Designing a minibinder for a Bacillota DNA circulation protein

The target is a DNA circulation N-terminal domain-containing protein from Bacillota, possibly just one domain of it.

Target sequence: MDKLKYKTFVWPHNPTVYKEEYLREPQYYKGDDGEYYFDAMGDEKLTITGTGAFFGDDAFTQFKKLAKLFQETTPGNLEHPVWGIRYCYLTGLEMTQEPKDNYVSYRFTFTGAQTNGVVPR

The site spans a helical face (F60, F63, K64, A67, F70, Q71), a strand (L90 to Q97) and the following loop (E98, P99, D101). The 87-residue binder pairs its first strand with that target strand and rests its third helix alongside.

Starting binder: GKMSLKLERKGGKLTMSMEKDDDDGDYSKDLNKLIEAIASNADADDEEIFDESLEAFAKSYGMSSKRKKILRNILEVARDVKAAANQ

Predicted complex (target, then binder):
């Protein structure tokens, strides 16, 4: 089975939870006649969240690789073996660690990179 | 005890917060102050100041070696992310 990949980071084991959410937010203009006009081409937001854990002697090292990508403010390709490729920013990252050795749990959030197109009225 | 670090970037603004289980007392506010102090006062290349701050904090709360290791991991990430954001 193929692995999830973001830029240079390849997940050693795929996240146990992976969710893509698409939301269209309407945009409105107030016309000279006082009425509101709906922009059917309004912005589309993509949010991708996932959770999982890294295991083994290198668990924290694997998380640090992902954290280095969080420091980058540029978008990149998130390649999912089933859902395909999304061009995204890594906008959220969480680690949780317990007194157990060789275990780091994580949560990530990706935000779709898109050009905001405004249709003139 | 669990310890967590949450990083979020929204509109170009970085948010960092730490949480822990409430099994050894509540020092979450002091953890966030420690991150701020490390990022504000530490040179990114000066590990001695980082180590001294970590040891002082761990000693003041009587942390076990396992918890101190977790705290070190969290602070390494937080320092590096905040230092990059301040550039």
């Amino acid at each position: 089975m193929d692995k999830l990949k973001y830029k240079t980071f390849v997940w050693p084991h795929n996240p146990t939870v992976y969710k893509e959410e698409y939301l269209r937010e309407p945009q409105y203009y107030k016309g000279d006649d006082g009425e509101y006009y709906f922009d059917a081409m309004g912005d589309e937001k993509l949010t991708i969240t996932g959770t999982g854990a890294f295991f083994g002697d290198d668990a924290f090292t694997q998380f640090k690789k992902l954290a280095k990508l969080f420091q980058e403010t540029t978008p990149g390709n998130l390649e999912h073996p089933v859902w395909g490729i999304r061009y995204c920013y890594l906008t959220g990252l969480e680690m949780t660690q317990e007194p157990k050795d060789n275990y780091v749990s994580y949560r990530f959030t990706f935000t779709g990179a898109q050009t905001n197109g405004v249709v003139p009225r | 005890g669990k310890m967590s670090l949450k990083l979020e970037r929204k509109g170009g603004k970085l948010t960092m917060s730490m949480e822990k289980d409430d099994d050894d007392g509540d020092y979450s506010k002091d953890l966030n102050k420690l991150i701020e102090a490390i990022a504000s006062n530490a040179d990114a290349d000066d590990e001695e100041i980082f180590d001294e701050s970590l040891e002082a904090f761990a000693k003041s709360y009587g942390m076990s070696s396992k918890r101190k290791k977790i705290l070190r991991n969290i602070l390494e990430v937080a320092r590096d992310v905040k230092a990059a954001a301040n550039q």

Every structure and outcome here is computed, and no binding was measured. Each round makes replacements in the baseline, the best binder so far.

1. Q: Binder L5 and L7 pair with the backbone of target M95 and L93, L7 packs against target F70 and L93, and N73 contacts target F60 and Q97. Is L5D+L7V+N73L predicted to bind better than the baseline? A: No, far worse. The pose changes, D5 and V7 have no steady contact, and L73 keeps only target F60. Disrupted strand pairing is a likely cause.

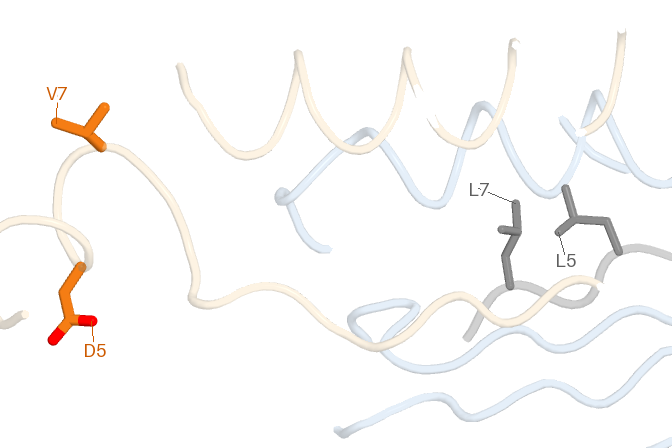
L7V and L5D, with the old binder overlaid on the new pose, old side chains gray and new ones orange; target residues, blue in close-ups, are too distant to appear. These views use one predicted model apiece and draw its polar contacts as dashes; the description keeps to bonds found in a majority of the models.

2. Q: Binder R9 contacts target F70, T73 and T91, while A84 rests on target Q71. Which way would R9H+A84H move predicted binding? A: Downward. H9 keeps the hydrogen bonds but shifts its packing from target T73 to T91, and H84 still meets target Q71. These small changes leave the drop unexplained.

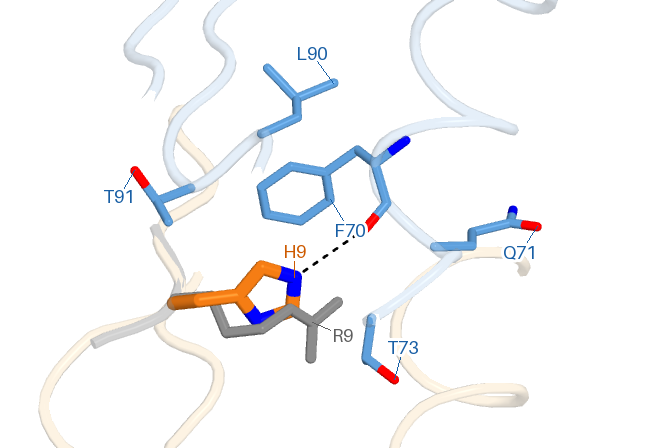
R9H with target F70, T73 and T91.

3. Q: Binder I70 lies against target Q97, E98 and P99, and E76 forms a salt bridge with target K64. What is the modelled effect of I70Y+E76R? A: Unfavourable. Y70 keeps target Q97 and hydrogen-bonds to target D101, but the salt bridge goes, as does binder N73's bond to target Q97. Putting a positive charge near a lysine may contribute.

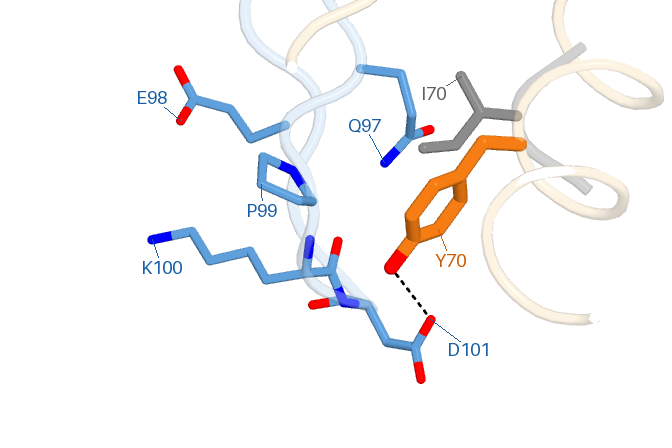
I70Y beside the target stretch from Q97 to D101.

4. Q: Binder N73 contacts target F60 and Q97, E76 pairs with target K64, and D80 grazes target Q71. Where does N73Q+E76Q+D80E rank in predicted binding? A: Far below the baseline. Q73 keeps only target F60, E80 takes over the salt bridge, and binder V81 slips from target F70 to A67. The helix may be less well seated.

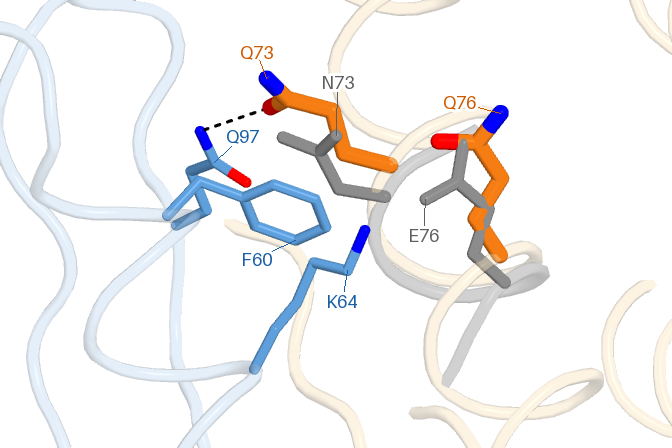
N73Q and E76Q with target F60, K64 and Q97.

5. Q: Binder S4 hydrogen-bonds to target T96, L7 packs against target F70 and L93, and L14 also touches F70. Is S4N+L7G+L14I predicted to strengthen or weaken binding? A: To weaken it greatly. N4 and I14 keep their partners, but G7 offers only backbone pairing. Glycine probably leaves a hydrophobic gap and loosens the strand.

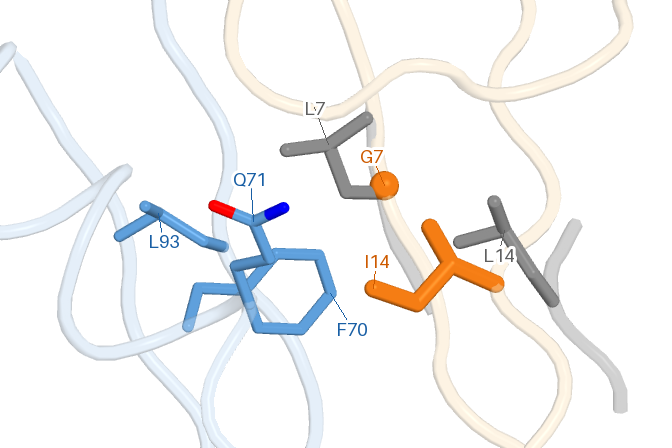
L7G and L14I with target F70 and L93.

6. Q: Binder M3, L7 and R9 pair with the target strand, and the latter two pack against target F70. Is M3F+L7A+R9W a better binder in the model? A: No, a much poorer one. Pairing survives and W9 adds packing against target T91, but A7 no longer packs against target L93. Alanine may be too small, though the bulky replacements could also matter.

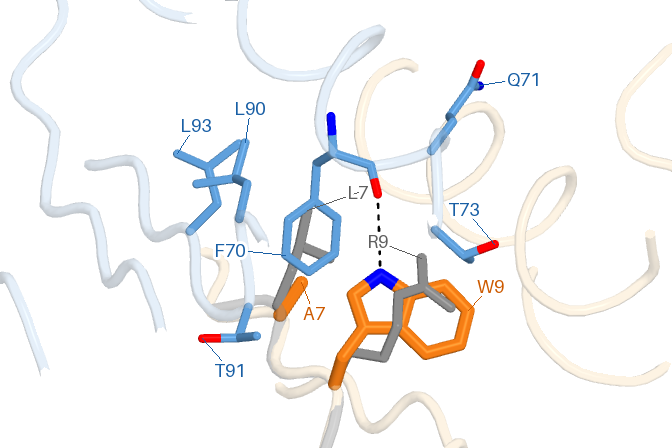
R9W and L7A with target F70, T73, T91 and L93.

7. Q: Binder L7 and R9 hold the target strand and F70, while I70 meets target Q97 to P99. In what direction would L7K+R9E+I70D shift computed binding? A: Steeply downward. In a different pose, K7 contacts target F70, E9 loses its hold, and D70 keeps only target Q97. Burying charge in a hydrophobic patch is plausibly costly.

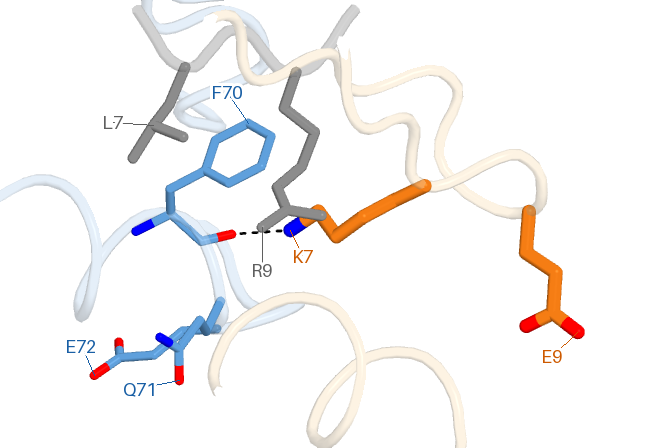
L7K and R9E near target F70, Q71 and E72, with the old binder overlaid on the new pose.

8. Q: Binder K20, in the second strand, and E47, in the second helix, have no steady target contact. How does K20S+E47D affect predicted binding? A: The effect is about neutral. Neither new residue engages the target, which probably explains it. The baseline stays.

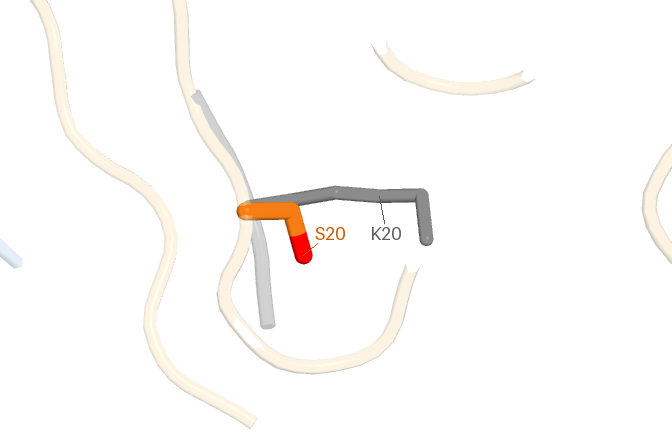
K20S, with no target residue near enough to draw.

9. Q: Binder S4 contacts target T96, I74 touches target M95, and V81 touches target F70. How does S4T+I74V+V81H rank for modelled binding? A: Well below the baseline. T4 and V74 keep their partners, H81 spreads across target A67, F70 and Q71, and binder L7 stops packing against target L93. The larger, polar histidine may disturb its neighbours.

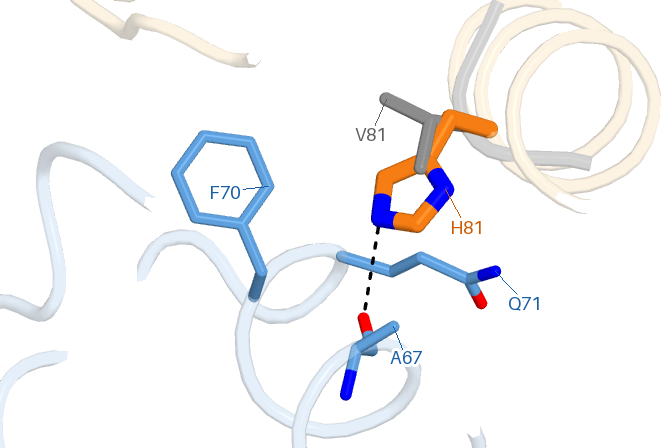
V81H with target A67, F70 and Q71.

10. Q: Binder L7 packs against target F70 and L93, and K66 against target P99. Should we expect L7F+K66R to strengthen or weaken binding? A: To weaken it sharply. F7 keeps leucine's contacts and R66 forms a salt bridge with target D101, but binder R9 and I70 lose some packing. The contacts give no clear cause, although a rigid ring may fit poorly at position 7.

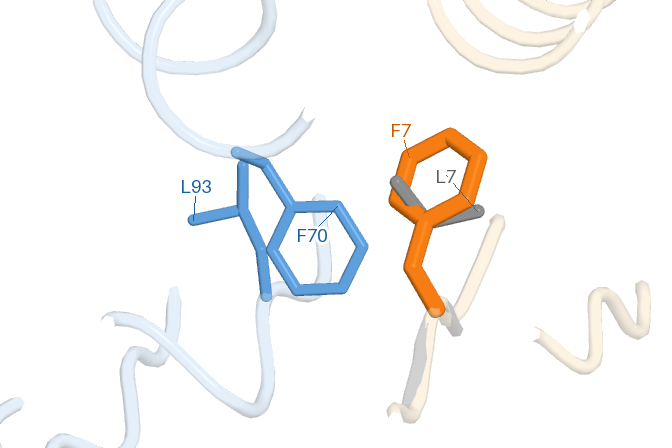
L7F with target F70 and L93.

11. Q: Binder M3 pairs with target Q97, K66 touches target P99, and A84 touches target Q71. Does M3S+K66W+A84Y make a better predicted binder? A: No, a far poorer one. S3 still pairs and W66 covers target E98 to D101, but Y84 only brushes target Q71, and binder V81 leaves target F70. Large rings at both ends may displace the helix.

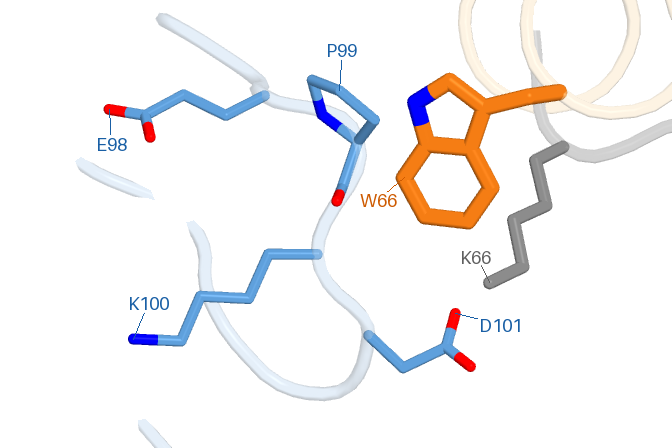
K66W against target E98, P99, K100 and D101.

12. Q: Binder L5 pairs with target M95, while N73 contacts target F60 and Q97. Which way does L5F+N73W take expected binding? A: A long way down. F5 gains packing against target F63 and M95, W73 keeps only target F60, and binder S4 loses its hydrogen bond to target T96. The added bulk may crowd the interface.

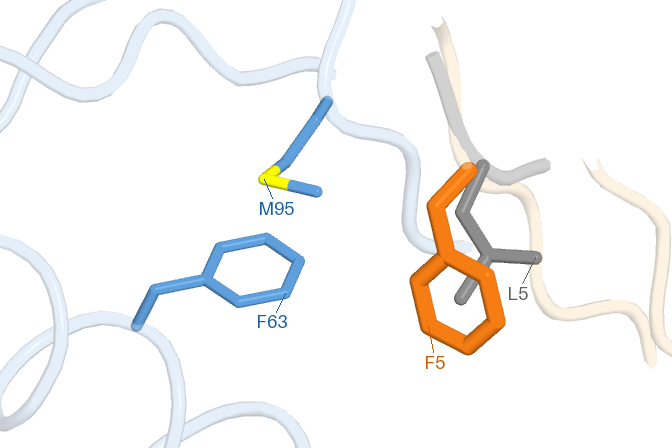
L5F with target F63 and M95.

13. Q: Binder K2 and E76 form salt bridges with target E98 and K64 respectively, and K66 touches target P99. What effect is predicted for K2S+K66F+E76L? A: Binding suffers. Both bridges vanish, F66 packs against target D101, and binder N73 loses its bond to target Q97. Losing complementary charges is a reasonable explanation.

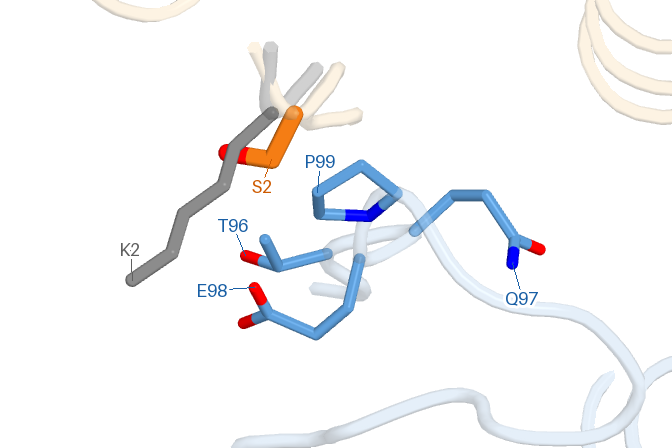
K2S with target T96, E98 and P99.

14. Q: Binder L7 packs against target F70 and L93, E8 skims target F70, T91 and G92, and I70 meets target Q97 to P99. Where does L7M+E8K+I70A stand in computed binding? A: About level with the baseline, which stays. M7 reproduces leucine's contacts, K8 remains peripheral, and A70 keeps only target Q97. Flexible, hydrophobic methionine seems a workable stand-in for leucine.

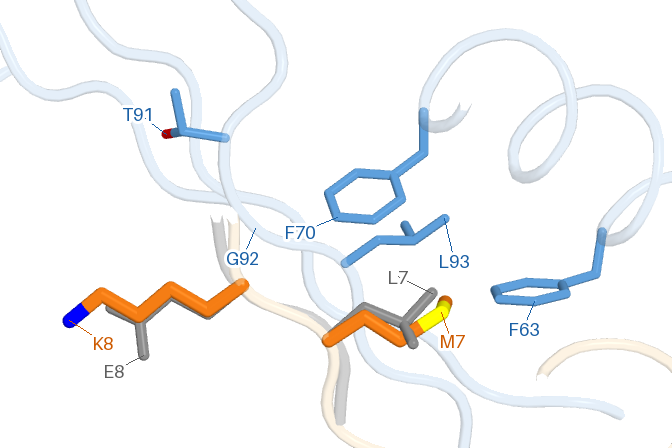
L7M and E8K with target F70, T91, G92 and L93.

15. Q: Binder M3 pairs with target Q97, and R9 contacts target F70, T73 and T91. Is M3I+R9Y predicted to strengthen or weaken binding? A: To strengthen it, so both replacements enter the baseline. Strand pairing holds, and Y9 packs against target F70 without arginine's hydrogen bond to it. Binder K66 gains a salt bridge with target D101 and I74 reaches target F60, while L7 and I70 shed some packing. Isoleucine and tyrosine both favour strands, which may help, but their contributions cannot be separated.

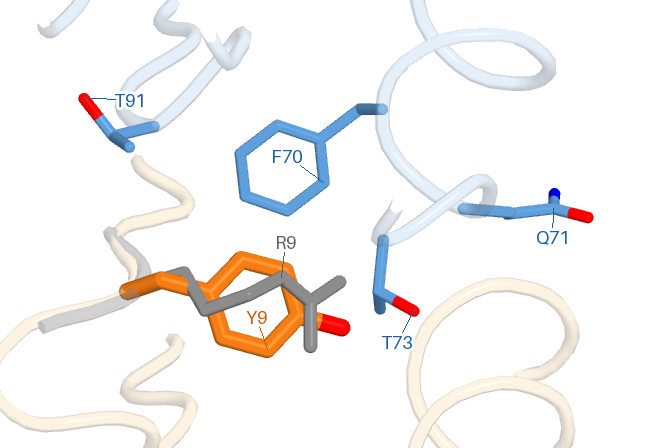
R9Y with target F70, T73 and T91.

16. Q: Binder Y9 contacts target F70 and T91, while I74 packs against target F60 and M95. Is Y9F+I74R predicted to outdo the new baseline? A: No, it is far worse. The model cannot place the binder reliably, so there are no contacts to interpret. Arginine in a hydrophobic spot is a likely culprit, though the missing tyrosine hydroxyl may matter too.

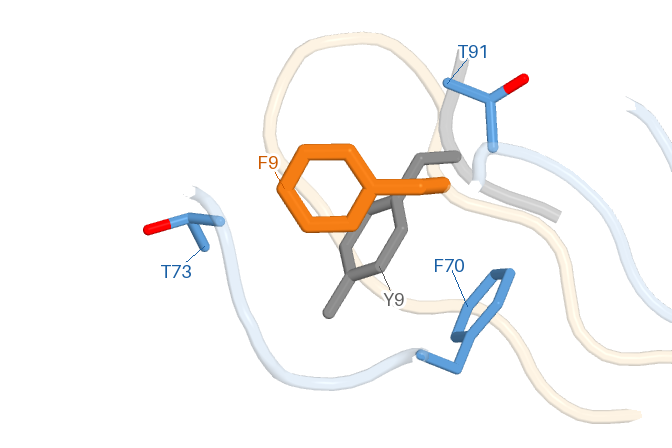
Y9F with target F70, T73 and T91.

17. Q: Binder K2 contacts target T96, E98 and P99, L7 packs against target F70, and A85 has no steady partner. Which way would K2R+L7M+A85Y move predicted binding? A: Upward, and all three are kept. R2 preserves the salt bridge with target E98, M7 restores packing against target L93, and binder Y9 gains a hydrogen bond to the target F70 backbone. Y85 makes no steady contact. A snugger strand may explain the gain, but no replacement is isolated.

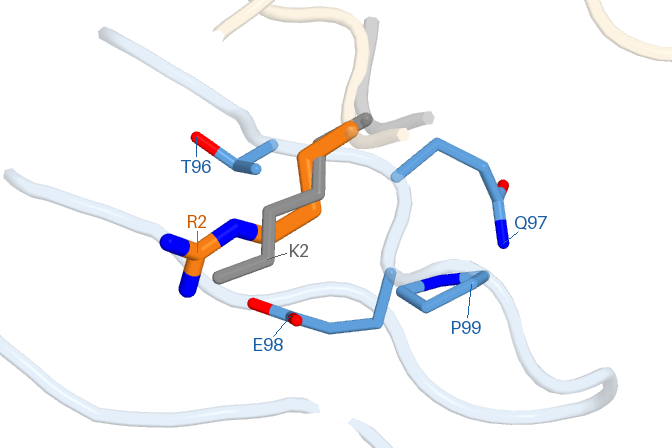
K2R with target T96, E98 and P99.

The best design is the round 17 binder, which carries K2R+M3I+L7M+R9Y+A85Y. It is predicted to bind better than the start, with a confidently modelled interface.

Final binder: GRISLKMEYKGGKLTMSMEKDDDDGDYSKDLNKLIEAIASNADADDEEIFDESLEAFAKSYGMSSKRKKILRNILEVARDVKAAYNQ

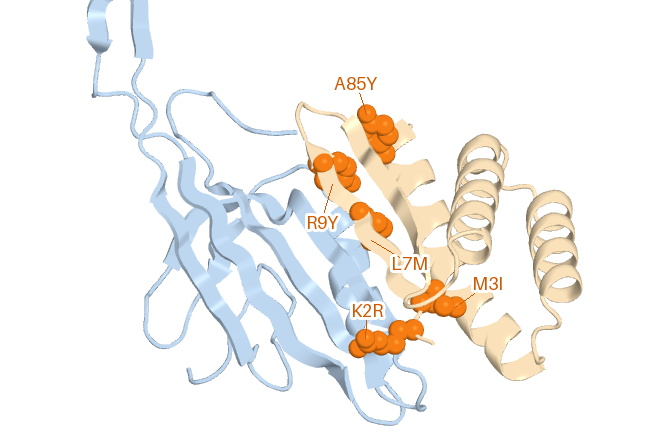
The final complex, with the target pale blue, the binder pale orange and side chains that differ from the start as orange spheres.

So what does this target want? The predictions favour a binder strand whose positions 3, 5, 7 and 9 pair with target Q97, M95, L93 and T91. The best combination has isoleucine at 3, leucine at 5, serine at 4 bonding to target T96, and methionine and tyrosine at 7 and 9 against target F70. Binder L14, I74, V77 and V81 supply moderately sized hydrophobic side chains around target F60, F70 and M95, with N73 also meeting target F60. Positive residues at binder positions 2 and 66 complement target E98 and D101.

The predictions disfavour combinations with small, charged or aromatic residues at binder position 7, arginine at 74, or extra bulk at 73, 81 and 84. Variants replacing binder E76 also fall behind, although its salt bridge is absent from the final interface. Because replacements always come in groups, these preferences remain inferences.